The target is the cholesterol transport system auxiliary component from Tepidamorphaceae.

Target sequence: MLACVLMVGGCALGAKPAPATFDLAAPRSVPGSGSTSIQFAVTEPTVVGALNSERIVVRPAPAAITYLSGAQWSDRAPKLVQARLIDTFRNSGRVRSVGMPGGAVVNDIGLVTDLQDFHIDAQQGIAVVTIAVRIVSDQSGRVIASRTFTASTPISGSRAEDMVAALNASFDKVATDLVVWTLDRI

Starting nanobody, numbered sequentially like the target: QVQLQESGGGLVQPGGSLRLSCTASESLDSLLFMGWYRQISGKERELVARIFIDVGKADYSDSVKGRFTITRDNTKNTVYLQMNSLKRGDTAVYYCNATSYRDDELRKIWGQGTQVTVSS

All structures and outcomes here come from computer prediction, and none has been measured in a laboratory.

## Trial 1: Leu32 and Lys57

What happens with Leu32→Glu and Lys57→Thr in the binder? Leu32, in CDR1, rests against target Arg185. Lys57, in CDR2, hydrogen-bonds to the target's Ser37 backbone, touches Ile38 and forms a salt bridge with Asp108.

The pair badly underperforms the starting design in silico, with no reliable binding position. Threonine cannot replace the salt bridge, but either swap could be responsible.

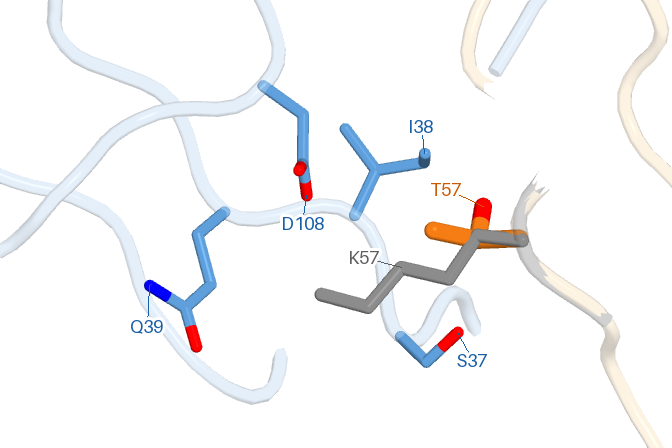
Lys57→Thr near target Ser37, Ile38 and Asp108, with the old side chain gray, the new one orange and target residues blue. The close-ups each come from a single predicted structure, whose polar contacts are dashed; the text follows the consensus of the predictions, so the two can differ.

## Trial 2: Arg50 and Phe52

How do Arg50→Val and Phe52→Met fare in CDR2? Arg50 hydrogen-bonds to the backbone of target Ile186, while Phe52 sits against the target's Ile38, Ile144 and Ile186.

They are expected to reduce affinity sharply, and the complex becomes uncertain. Valine's side chain cannot hydrogen-bond, and flexible methionine may fill the greasy patch less well than a ring.

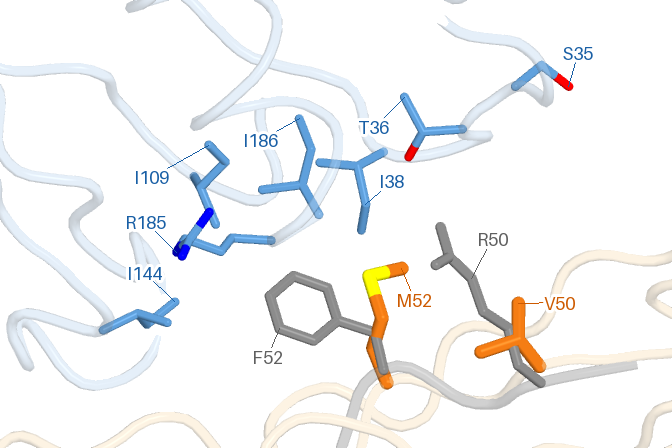
Arg50→Val and Phe52→Met near target Ile38, Ile144 and Ile186.

## Trial 3: Asp104 and Leu106

What about Asp104→Gln and Leu106→Phe in CDR3? The backbone of Asp104 hydrogen-bonds to target Arg147, and Leu106 lies against Asp184 and Arg185 on a target helix.

This variant underperforms heavily in silico and finds no convincing placement. Losing a negative charge near arginines, or crowding the helix, might explain it.

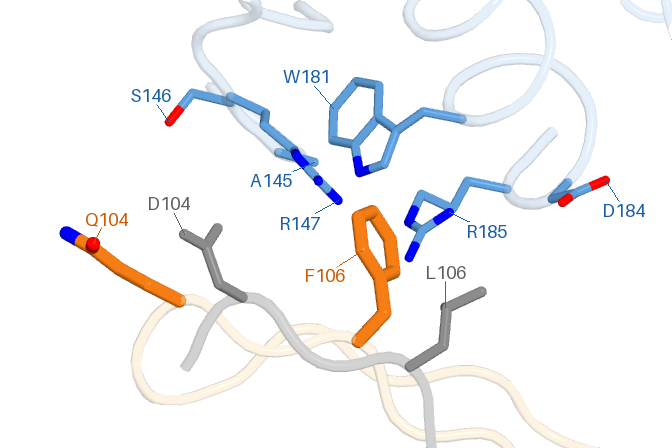
Asp104→Gln and Leu106→Phe near target Arg147, Asp184 and Arg185.

## Trial 4: Val55 and Asp104

Where do Val55→Ile and Asp104→Tyr lead? Val55, in CDR2, touches target Ile38 and Asp108, while Asp104 has its backbone bond to target Arg147.

A large drop in affinity is predicted, without a dependable pose. Both swaps add bulk and one removes a charge, but their effects cannot be separated.

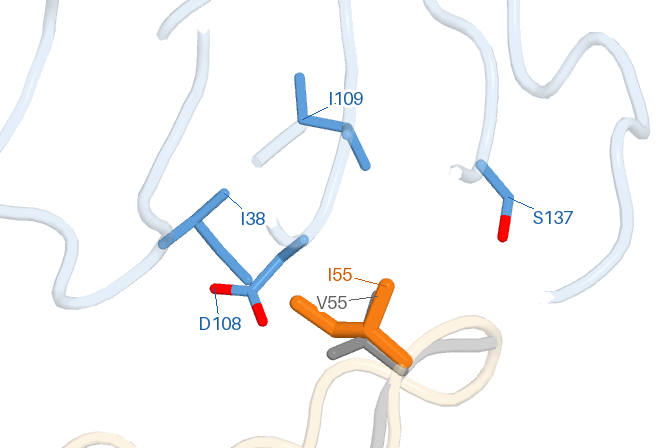
Val55→Ile near target Ile38 and Asp108.

## Trial 5: Phe52 and Tyr101

What follows from Phe52→Lys and Tyr101→Gln? Phe52 covers the target's isoleucine patch. Tyr101, in CDR3, contacts target Ala145, Trp181 and Arg185 and hydrogen-bonds to the Ser146 backbone.

In silico the pair underperforms by a wide margin, and no trustworthy complex emerges. A charged lysine among isoleucines is a plausible cause, though it is not tested alone.

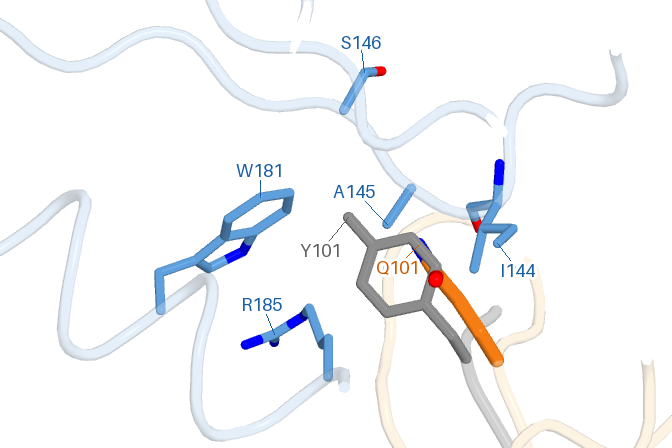
Tyr101→Gln near target Ala145, Ser146, Trp181 and Arg185.

## Trial 6: Leu32

What does Leu32→Gln do by itself? The leucine leans on target Arg185.

The swap is expected to reduce affinity. Gln32 hydrogen-bonds to that arginine's backbone, but binder Asp54 loses target Ile144, and binder Tyr101 and Asp104 lose their bonds to the target's Ser146–Arg147 strand. Leucine's nonpolar packing probably helps seat the other loops.

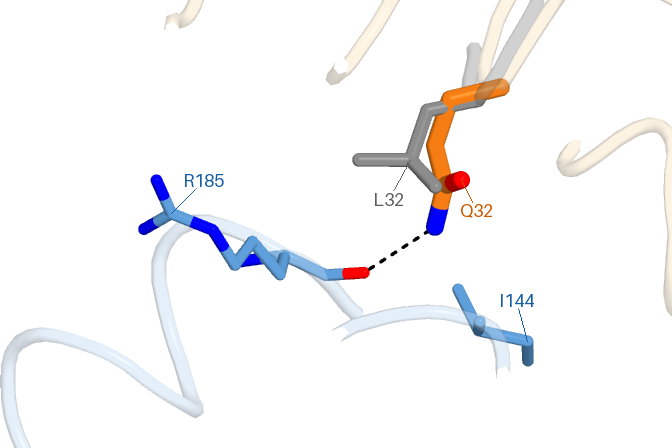
Leu32→Gln near target Ile144 and Arg185.

## Trial 7: Leu32 and Asp104

How does the binder respond to Leu32→Ser and Asp104→Trp? The original residues contact target Arg185 and Arg147, respectively.

Predicted affinity falls steeply, leaving the binder's position unresolved. Serine offers little packing surface, and tryptophan puts a large neutral ring where an acid faced an arginine, so both may contribute.

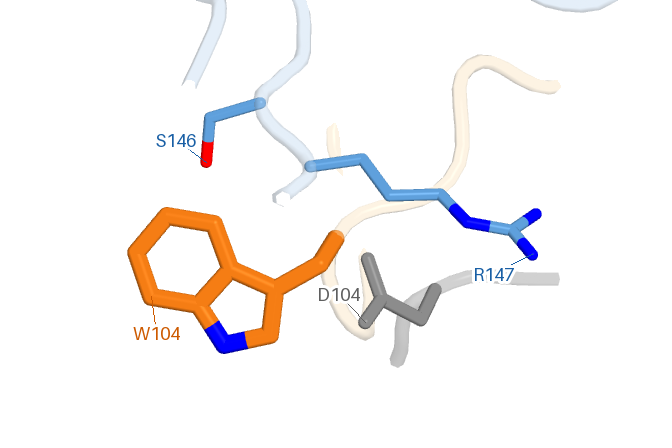
Asp104→Trp near target Ser146 and Arg147.

## Trial 8: Ser30 and Asp54

What comes of Ser30→Asn and Asp54→Glu? Ser30, in CDR1, has no lasting contact with the target. Asp54, in CDR2, hydrogen-bonds to target Ser137, pairs with Arg142 and touches Ile144.

The variant outperforms the start in silico and becomes the working design, carrying both swaps forward. Glu54 hydrogen-bonds to target Ser137 and Ser140 and packs against Ser137 and Ile144, though the Arg142 salt bridge is absent here. Its longer reach may help, but Asn30, still without steady contact, could act indirectly.

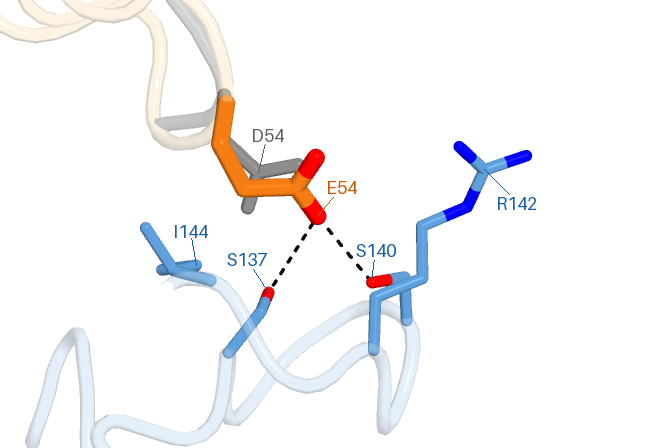
Asp54→Glu near target Ser137, Ser140, Arg142 and Ile144.

## Trial 9: Lys57 and Tyr101

What if the working design takes Lys57→Trp and Tyr101→Met? Lys57 links to target Ser37, Ile38 and Asp108, and Tyr101 to target Ala145, Ser146 and Arg185.

Affinity is expected to be greatly reduced. The binder is modelled in a different pose, with Trp57 against target residues including Ile120, Ile155 and Met163, and Met101 against target Ala63 and Ala64. Removing polar anchors from two loops may have released it from its site.

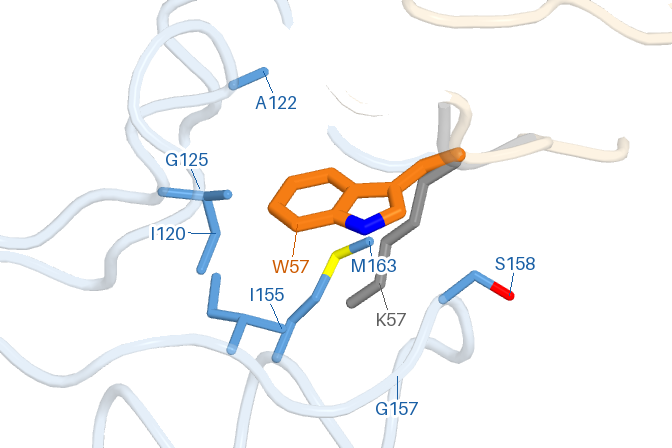
Lys57→Trp with target Ile120, Ile155 and Met163.

## Trial 10: Phe33

What is the effect of Phe33→Leu in CDR1? The ring lies against target Arg185 and Ile186.

This single swap strongly underperforms the working design in silico, and no clear binding mode remains. Leucine is also hydrophobic, so the ring's size and flat face probably matter.

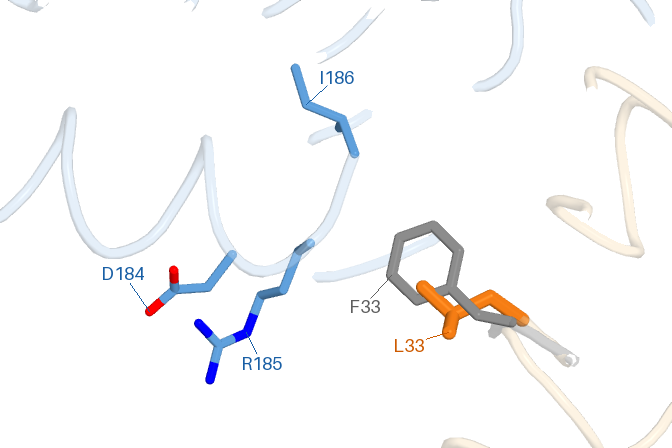
Phe33→Leu near target Arg185 and Ile186.

## Trial 11: Phe52 and Ala58

How do Phe52→Trp and Ala58→Leu play out in CDR2? Phe52 meets the target's three isoleucines, while Ala58 only grazes target Ser37.

Together they are expected to reduce affinity severely, and the docking is unreliable. Both residues grow, so crowding at either position is plausible.

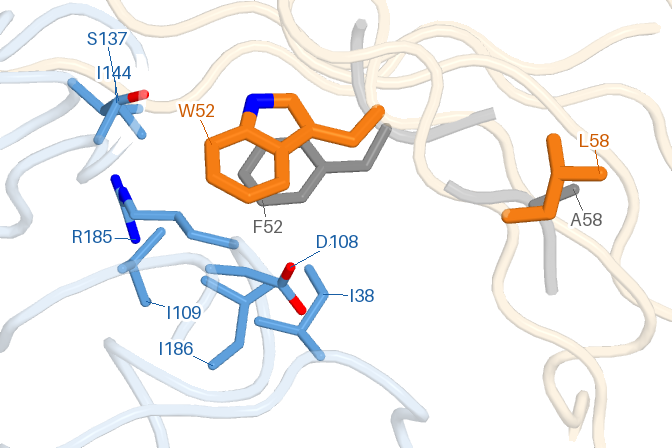
Phe52→Trp and Ala58→Leu with target Ile38, Ile144 and Ile186.

## Trial 12: Phe52 and Lys108

And Phe52→His with Lys108→His? Phe52 touches target Ile38, Ile144 and Ile186, while binder Lys108, in CDR3, makes no persistent contact.

These swaps are expected to enhance affinity, and both join the working design. His52 keeps target Ile38 and Ile186, gives up Ile144 and hydrogen-bonds to the Arg185 backbone. Binder Arg50 loses its bond to target Ile186, and His108 still has no steady partner. A compact ring that can hydrogen-bond may suit position 52, although the credit belongs to the pair.

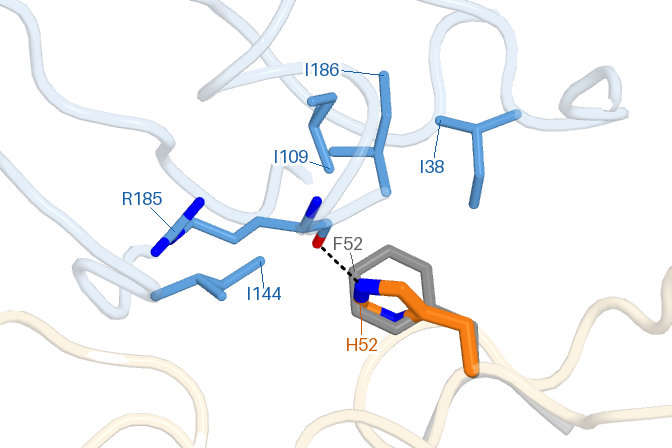
Phe52→His near target Ile38, Ile144, Arg185 and Ile186.

## Trial 13: Tyr101

What does Tyr101→Asp bring? The tyrosine packs against target Ala145, Trp181 and Arg185 and bonds to the Ser146 backbone.

It outperforms the working design in silico and is carried forward. Asp101 keeps only target Arg185, now adding a salt bridge, while binder Asp104 gains a hydrogen bond to target Trp181. Charge pairing seems worth more here than the ring's packing, and the earlier glutamine and methionine offered no such charge.

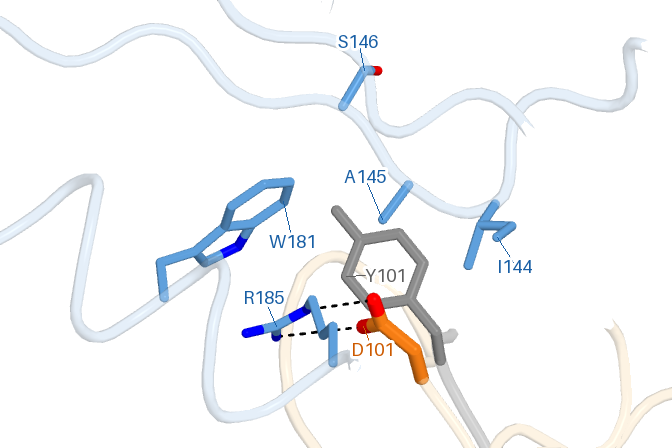
Tyr101→Asp near target Ala145, Ser146, Trp181 and Arg185.

## Trial 14: Phe33 and His52

Where do Phe33→Glu and His52→Met take the design? Phe33 rests on target Arg185 and Ile186. His52 touches target Ile38 and Ile186 and bonds to the Arg185 backbone.

The variant underperforms drastically in silico, with no credible placement. Glutamate could in principle pair with the arginine, but losing both rings and histidine's hydrogen bond probably costs more.

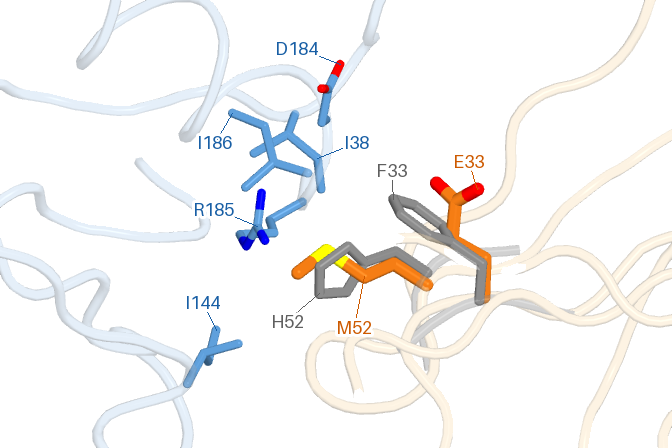
Phe33→Glu and His52→Met near target Ile38, Arg185 and Ile186.

## Trial 15: Phe33 and Leu106

How does Phe33→Leu fare alongside Leu106→Gln? Phe33 contacts target Arg185 and Ile186, and Leu106 contacts target Asp184 and Arg185.

The combination is expected to reduce affinity. Leu33 reaches only target Arg185, and Gln106 trades packing for a bond to the target's Asp184 backbone. Binder Asp104 loses both a salt bridge with target Arg147 and its bond to Trp181. Thinner packing around the helix may loosen CDR3.

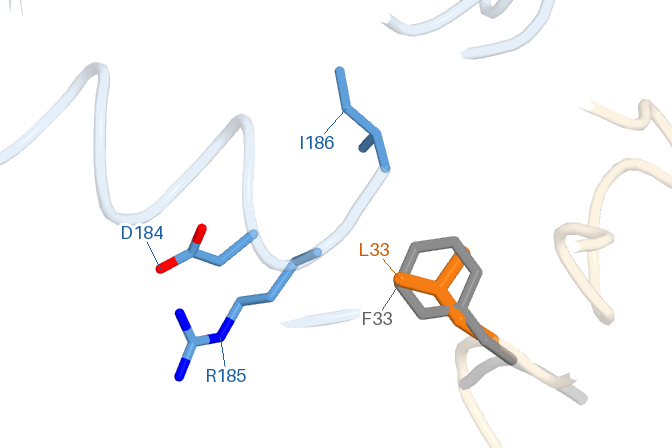
Phe33→Leu near target Asp184, Arg185 and Ile186.

## Trial 16: Asp59 and Leu106

What happens with Asp59→Ser and Leu106→Ile? Asp59, in CDR2, touches target Thr36 and Ser37 and hydrogen-bonds to that serine's backbone and side chain. Leu106 lies on target Asp184 and Arg185.

The pair underperforms in silico and is not kept. Ser59 merely brushes target Ser37, whereas Ile106 retains leucine's partners. The lost hydrogen bonds are the likelier cause, though neither swap is isolated.

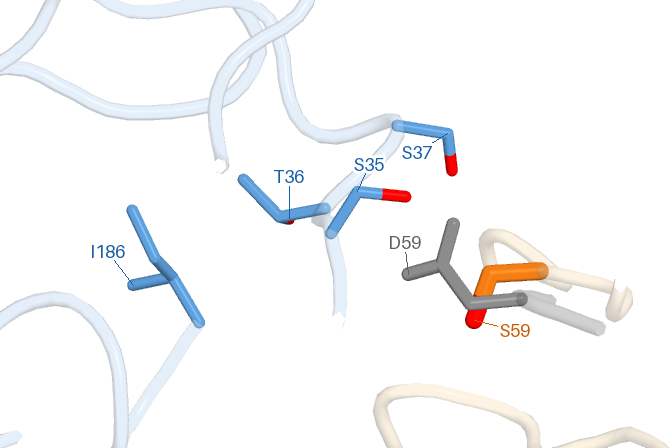
Asp59→Ser near target Thr36 and Ser37.

## What the predictions favor

The best design is the one from trial 13, carrying Ser30→Asn, Phe52→His, Asp54→Glu, Tyr101→Asp and Lys108→His. It far outperforms the start in silico, and its interface is predicted with confidence.

Final sequence: QVQLQESGGGLVQPGGSLRLSCTASESLDNLLFMGWYRQISGKERELVARIHIEVGKADYSDSVKGRFTITRDNTKNTVYLQMNSLKRGDTAVYYCNATSDRDDELRHIWGQGTQVTVSS

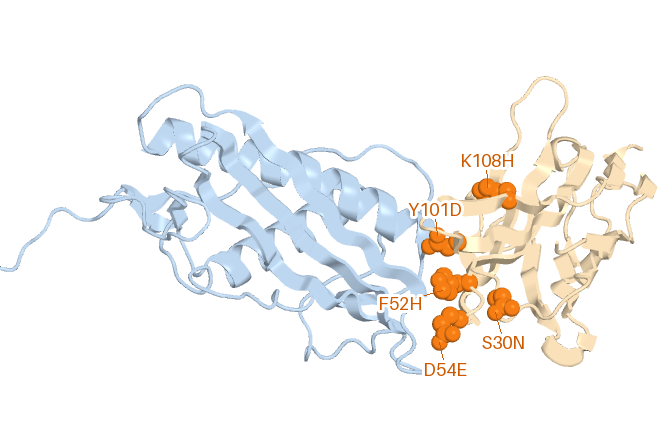
The final complex, with the target pale blue, the binder pale orange and side chains that differ from the start as orange spheres.

Around target Arg185, the predictions favor nonpolar packing combined with negative charge. Binder Leu32, Phe33 and Leu106 supply the packing. Asp101 and Asp104 both form salt bridges with that arginine, and Asp104 also engages target Arg147 and Trp181.

In CDR2, they favor a compact, hydrogen-bonding ring at position 52, against target Ile38 and Ile186. Glutamate at 54 reaches target Ser137 and Ser140, and in the final model pairs with Arg142. Lys57 supplies a positive charge for target Asp108, and Asp59 holds target Ser37 through hydrogen bonds.

The clearest things to avoid, each tested singly, are glutamine at binder position 32 and leucine in place of the ring at 33. Paired swaps also argue, less directly, against removing the charges at 57, 59 and 104 or adding bulk at 52, 55, 58 and 106.